# Nanobody replacements against a GntR family transcriptional regulator

The target is a GntR family transcriptional regulator from a Cloacimonadota bacterium.

Target sequence: MKFNDNIPIYLQIKEEIENAIITSSLKEEEAIPSIRTLAQQYRLNPQTVSNAISELLNQGVLFKKRGIGMFVEKGAQTRLTKAKRKKFLEIDLQACIEKSKSLGLTKTELIKTIEANYPVGGE

Starting nanobody sequence: QVQLVESGGGLVQAGDSLRLSCAASGRYISHADLGWFRQAPGKERERVASITSIRGLIDYADSVKGRFTISRDNAKRTLYLQMNTLKPEDTAVYYCAANFLGVREYWGQGTQVTVSS

Everything said here about structures and effects is computed by a structural model, not measured: plausible, but unverified.

## V103M + R104D

If it isn't too much trouble, could you let me know whether V103M + R104D is likely to hurt the interaction with the target? Both positions are in the binder's CDR3. Val103 rests against the target's Leu26 and Pro33, while Arg104 forms a salt bridge with Glu30 and hydrogen-bonds to the backbone of Ser25.

Yes, it likely hurts it, and the starting design remains the running best. Met103 keeps Leu26 but loses Pro33, and Asp104 only touches Ser25. The likely reason is charge: aspartate is negative, so it cannot pair with Glu30 as arginine does.

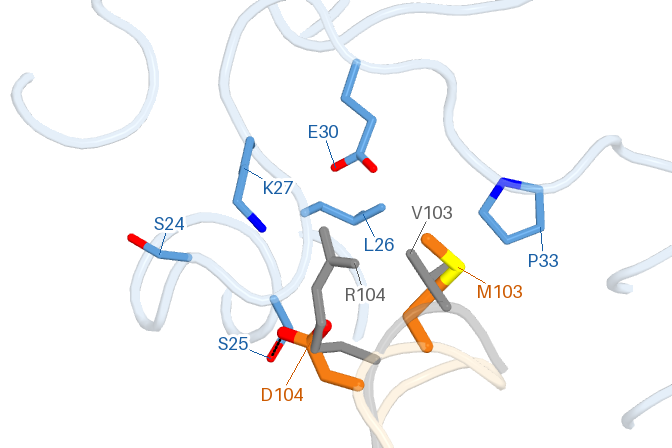
V103M + R104D beside the target's Ser25, Leu26, Glu30 and Pro33, with the old side chains in gray, the new ones in orange and the target's residues in blue. The close-ups each come from a single predicted structure, whose polar contacts are dashed; the description keeps to bonds found in a majority of the models.

## Y28L + Y106I

Would you expect Y28L + Y106I to destabilise the binder–target complex? Tyr28, in CDR1, lies against the target's Asn19, Ile22 and Thr23. Tyr106, in CDR3, hydrogen-bonds to Ser25.

No, the complex is likely stabilised, and both replacements carry forward. Yet Leu28 is modelled touching only Thr23, and Ile106 has no lasting contact with the target. The binder's Ile51 and Arg72 do gain contact with Phe3, but the contacts as a whole don't account for the gain, nor do they show which replacement matters.

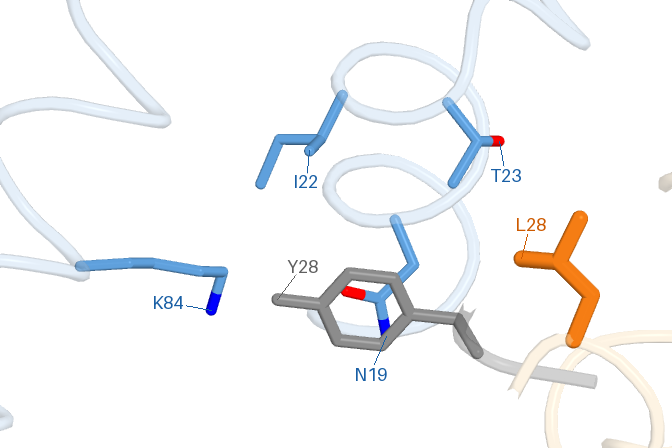
Y28L beside the target's Asn19, Ile22 and Thr23.

## T52W + F100N

In terms of binding, is the T52W + F100N variant an improvement or a regression over the running best? Thr52, in CDR2, sits against the target's Tyr42, and Phe100, in CDR3, against Ser25.

A regression, and by prediction a large one; the running best is unchanged. Trp52 reaches Gln41 as well as Tyr42, and Asn100 hydrogen-bonds to Glu16 and Ser25. Against that, Arg55 loses its hydrogen bond to the backbone of Tyr42, and Leu57 loses its contact with Tyr42. Perhaps the much bulkier tryptophan disturbs its CDR2 neighbours, though the pair can't be separated.

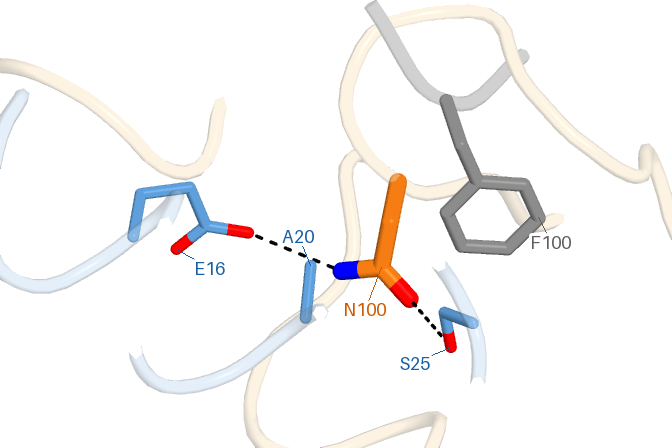
F100N beside the target's Glu16, Ala20 and Ser25.

## I54F + R104L

Is I54F + R104L harmful or helpful? Ile54, in CDR2, nestles among the target's Gln12, Ile13, Glu16 and Tyr42. Arg104 again brings its salt bridge to Glu30 and its hydrogen bond to the backbone of Ser25.

Harmful, apparently, so the mutant is dropped. Phe54 is predicted to keep all four neighbours and add Leu44, whereas Leu104 keeps only a contact with Ser25. An uncharged leucine cannot form the salt bridge, which probably contributes to the loss.

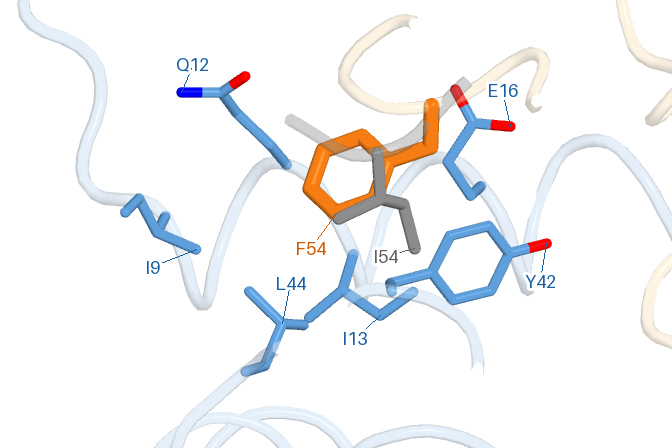
I54F beside the target's Gln12, Ile13, Glu16, Tyr42 and Leu44.

## D33N + L57I

I am working through a panel of designs and would really appreciate your view: does D33N + L57I make the binder stick better to the target? Asp33, in CDR1, hydrogen-bonds to the target's Gln41 and Tyr42. Leu57, in CDR2, leans on Tyr42 and Arg43.

Yes, it is predicted to improve binding, and both replacements join the running best. Asn33 and Ile57 keep the contacts of the residues they replace. Asparagine is polar without being charged, which may be why the hydrogen bonds survive. Nearby, Leu28 gains Asn19, while Phe100 and Leu101 gain Ala20. The two replacements share the credit.

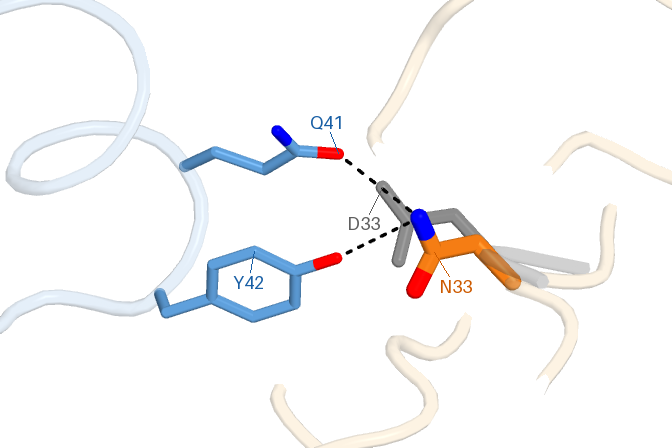
D33N beside the target's Gln41 and Tyr42.

## L28R + I54T

Could you tell me, if it's no trouble, whether L28R + I54T is likely to hurt the interaction with the target? Leu28 now touches the target's Asn19 and Thr23, and Ile54 still sits among Gln12, Ile13, Glu16 and Tyr42.

Yes, it likely hurts it badly, and the running best stands. The model doesn't settle on a reliable placement for this mutant, so its new contacts can't be read. One plausible factor is that threonine is smaller and more polar than isoleucine, and so fills the same space less well.

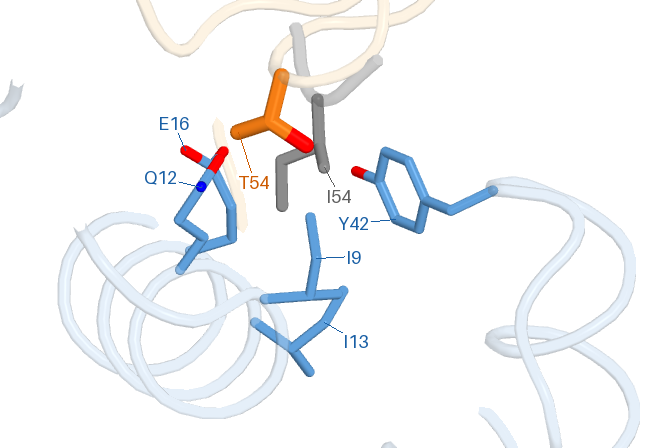
I54T, laid onto the earlier design's pose, beside the target's Gln12, Ile13, Glu16 and Tyr42.

## I54H + R55Y

Would I54H + R55Y be expected to destabilise the binder–target complex? Ile54 has the same four target neighbours. Next to it in CDR2, Arg55 hydrogen-bonds to the backbone of the target's Tyr42 and Arg43.

Yes, the complex is likely destabilised, and severely; neither replacement is kept. Again the predicted arrangement is too uncertain to describe contacts. Histidine is more polar than isoleucine, and tyrosine lacks arginine's positive charge, so either change could contribute.

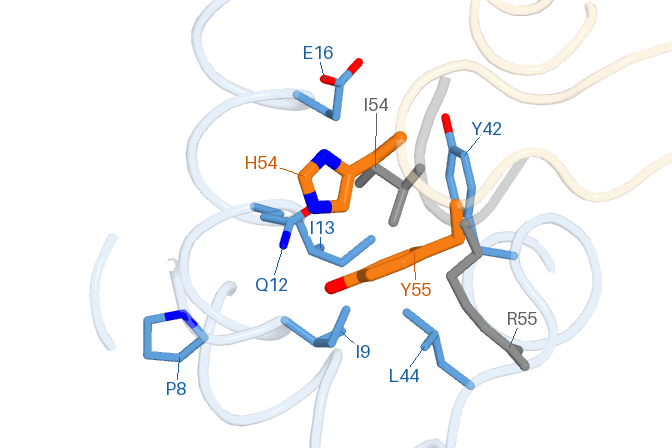
I54H + R55Y, laid onto the earlier design's pose, beside the target's Gln12, Ile13, Glu16, Tyr42 and Leu44.

## T52L + I54K

For binding, does the T52L + I54K variant count as an improvement or a regression over the running best? Thr52 touches the target's Tyr42, and Ile54 occupies its usual place by Gln12, Ile13, Glu16 and Tyr42.

A regression, predicted to be large, so the running best holds. No trustworthy contacts emerge for either new residue. Lysine may be the heavier burden, since it puts a charge where a greasy side chain had been, but that is only an inference.

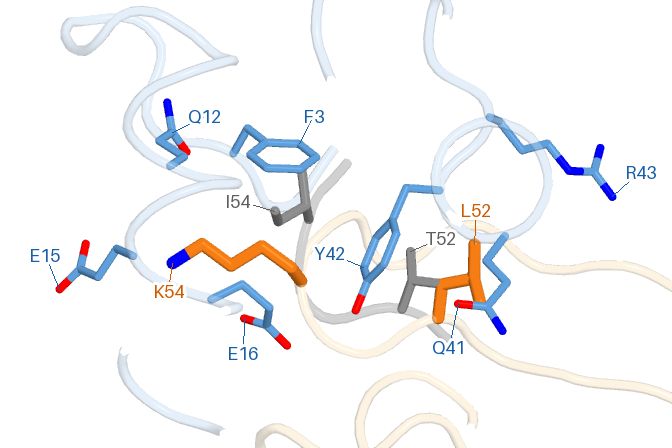
T52L + I54K beside the target's Gln12, Glu16, Gln41, Tyr42 and Arg43.

## L28G + L101F

Is L28G + L101F harmful or helpful? Leu28 touches the target's Asn19 and Thr23. Leu101, in CDR3, is surrounded by Glu16, Ile17, Ala20, Leu38 and Tyr42, and its backbone hydrogen-bonds to Gln41.

Harmful, by the model's reckoning, and the running best is kept. Phe101 retains every one of those contacts and adds Leu26, but Gly28 only grazes Thr23 and Ser25. Hydrogen bonds from His31 to Asn19 and from Ser53 to Glu16 also vanish. Glycine has no side chain to cover the surface, which may explain part of the loss.

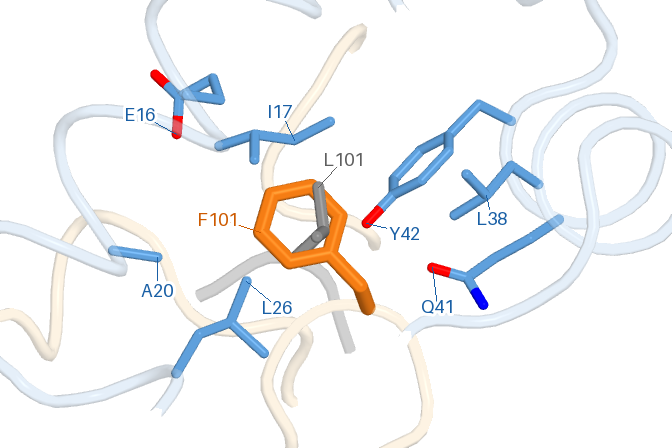
L101F beside the target's Glu16, Ile17, Ala20, Leu26, Leu38 and Tyr42.

## R27Y + L101G

Here is another from the panel: does R27Y + L101G make the binder stick better to the target? Arg27, in CDR1, only brushes the target's Ile22 and Thr23, while Leu101 has the crowded surroundings just described.

No, it is predicted to make binding much worse, and the running best stays. The binder shifts on the target. Tyr27 makes only slight contact with Glu16, Asn19 and Ala20, and Gly101 is left with a backbone hydrogen bond, now to Tyr42. Losing the greasy side chain at 101 is a likely cause.

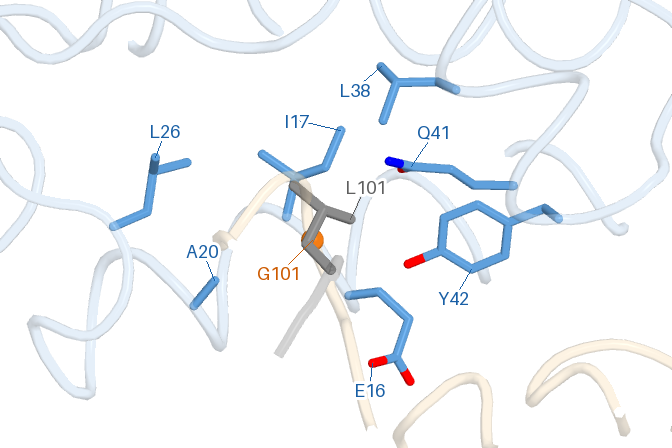
L101G beside the target's Glu16, Ile17, Ala20, Leu38, Gln41 and Tyr42.

## I57L + N99Q

Might I ask whether I57L + N99Q is likely to hurt the interaction with the target? Ile57 touches the target's Tyr42 and Arg43. Asn99, in CDR3, has only a glancing contact with Gln41.

Yes, it likely hurts it, so Ile57 and Asn99 remain. Both new residues keep the old contacts. The changes lie elsewhere: Leu28 loses Asn19, Asn33 loses its hydrogen bond to Gln41, and Phe100 loses Ala20. Why such mild replacements would cause this is not clear from the contacts.

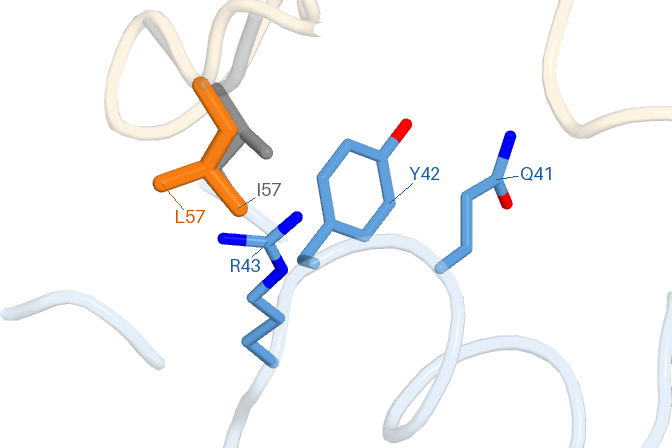
I57L beside the target's Gln41, Tyr42 and Arg43.

## N33L + I54L

Would you expect N33L + I54L to destabilise the complex? Asn33 hydrogen-bonds to the target's Gln41 and Tyr42, and Ile54 keeps its place among Gln12, Ile13, Glu16 and Tyr42.

Yes, the complex is likely destabilised by a wide margin, and the running best is untouched. The modelled pose is too unsure to yield contacts. Leucine's side chain cannot hydrogen-bond, so the loss of asparagine's polar group is a reasonable suspect, although I54L came with it.

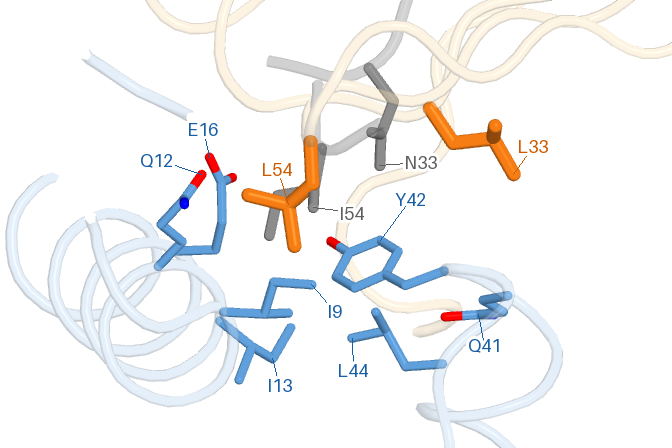
N33L + I54L beside the target's Gln12, Ile13, Glu16, Gln41 and Tyr42.

## S30N + L34M

Is the S30N + L34M variant an improvement or a regression in binding, compared with the running best? Both positions are in CDR1, and neither Ser30 nor Leu34 has a lasting contact with the target.

An improvement, according to the prediction, and both replacements carry forward. Asn30 and Met34 don't contact the target either. Around them, His31 gains Asn19 and Arg55 gains Ile9, while Asn33 and the backbone of Gly102 lose hydrogen bonds to Gln41. An indirect effect on the binder's loops is possible, but the contacts don't establish it.

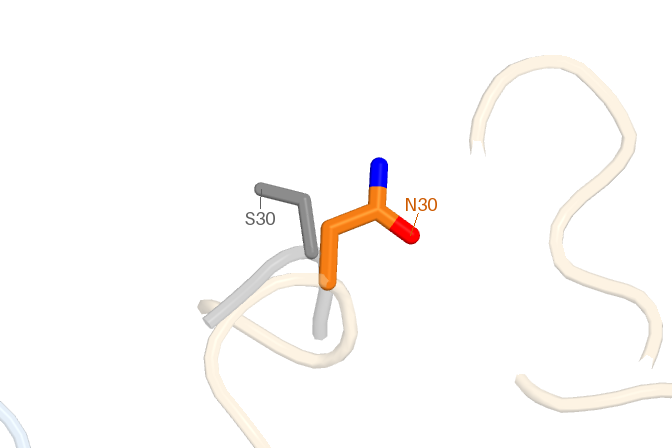
S30N, with no target residue close enough to be drawn.

## L28G + F100R

Does L28G + F100R look harmful or helpful? Leu28 now covers the target's Asn19, Ile22 and Thr23, and Phe100 covers Ala20, Thr23 and Ser25.

Harmful, and strongly so by prediction; the running best remains. No dependable pose comes out for the mutant. It swaps two greasy side chains for one that is absent and one that is charged, which probably suits this patch poorly.

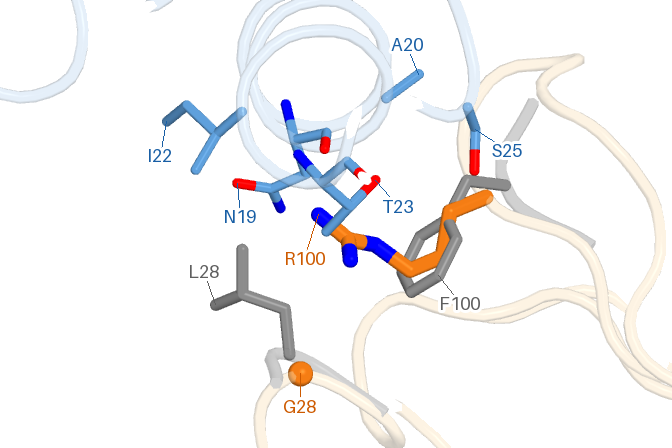
L28G + F100R, laid onto the earlier design's pose, beside the target's Asn19, Ala20, Ile22, Thr23 and Ser25.

## L28Y + F100L

Still on the same panel, I'd value your opinion: does L28Y + F100L make the binder stick better? Leu28 and Phe100 have the contacts just given, and L28Y restores the starting design's tyrosine.

No, it is expected to make binding much worse, so both originals stay. Tyr28 touches only Thr23, and Leu100 just grazes Ser25. His31 also loses its hydrogen bond to Asn19. Leucine is smaller than phenylalanine and has no aromatic ring, which may be why it covers less.

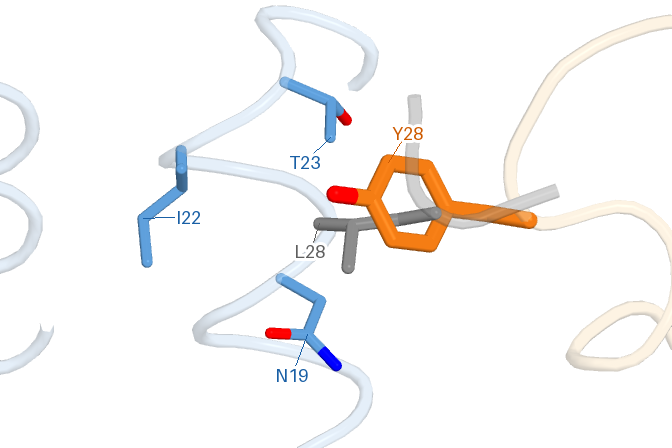
L28Y beside the target's Asn19, Ile22 and Thr23.

## N33D + R55G

Could you kindly say whether N33D + R55G is likely to hurt the interaction with the target? Asn33 hydrogen-bonds to the target's Tyr42. Arg55 touches Ile9 and Arg43 and hydrogen-bonds to the backbone of Tyr42 and Arg43.

Yes, it likely hurts it greatly, and the running best is kept. The model gives no clear view of the new contacts. Glycine has no side chain with which to replace arginine's hydrogen bonds, a probable part of the damage; the share due to Asp33 is unknown.

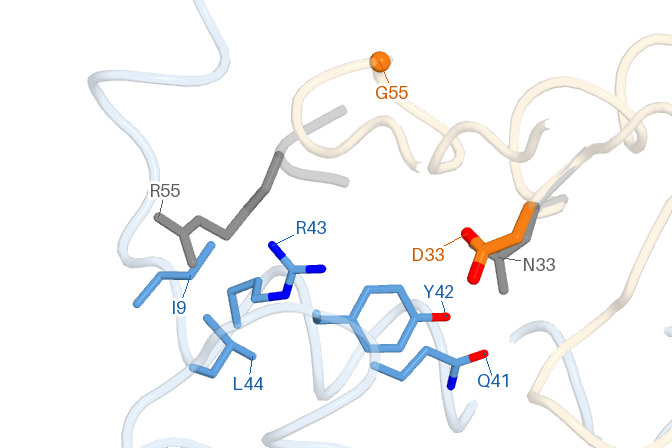
N33D + R55G, laid onto the earlier design's pose, beside the target's Ile9, Gln41, Tyr42 and Arg43.

## H31Y + F100I

Should H31Y + F100I be expected to destabilise the binder–target complex? His31, in CDR1, hydrogen-bonds to the target's Glu16 and Asn19, and Phe100 covers Ala20, Thr23 and Ser25.

Yes, the complex is likely destabilised, again heavily, and neither replacement is adopted. Tyr31 still touches Glu16 but makes neither hydrogen bond, and Ile100 reaches only Ser25. Asn33 and Arg55 also lose hydrogen bonds at Tyr42. As with leucine, isoleucine's lack of an aromatic ring may leave the patch less covered.

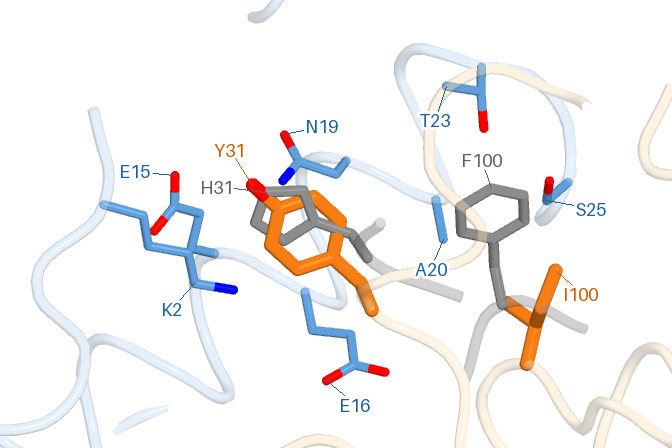
H31Y + F100I beside the target's Glu16, Asn19, Ala20, Thr23 and Ser25.

## The overall best: Y28L + S30N + D33N + L34M + L57I + Y106I

The last running best is the best design overall, predicted to be far better than the starting one.

Final nanobody sequence: QVQLVESGGGLVQAGDSLRLSCAASGRLINHANMGWFRQAPGKERERVASITSIRGIIDYADSVKGRFTISRDNAKRTLYLQMNTLKPEDTAVYYCAANFLGVREIWGQGTQVTVSS

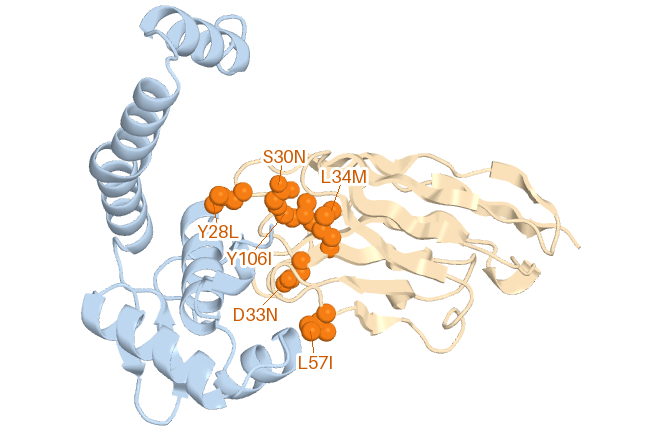
The whole final complex, with the target in pale blue, the binder in pale orange and the side chains that differ from the start as orange spheres.

## What this target wants from a binder

Every mutant paired two replacements, so these lessons are what the predictions favor, not proof about single residues.

They favor a greasy core. Ile54 sits among the target's Gln12, Ile13, Glu16 and Tyr42, and all five substitutes tried there (phenylalanine, threonine, histidine, lysine and leucine) came in losing pairs. Leu101 fills the neighbouring surface; phenylalanine and glycine both came in losing pairs, with glycine's the heavier loss. At 100, an aromatic phenylalanine seems best for Ala20, Thr23 and Ser25, as asparagine, arginine, leucine and isoleucine all accompanied large losses. Leucine is favored at 28, with glycine and arginine best avoided.

Around that core, polar and charged side chains appear to matter. Arg104 pairs with the target's Glu30, and Arg55 holds the backbone of Tyr42 and Arg43; no replacement of either was favorable. Asn33 suits Tyr42 and His31 suits Glu16 and Asn19, though the evidence for His31 is one paired mutant. Thr52 is best left small, since tryptophan and leucine both came with large losses.

Isoleucine at 57 is modestly supported: it arrived in a winning pair, and reverting it featured in a losing one. Finally, S30N + L34M suggests that positions without target contact can still matter, for reasons the model leaves open.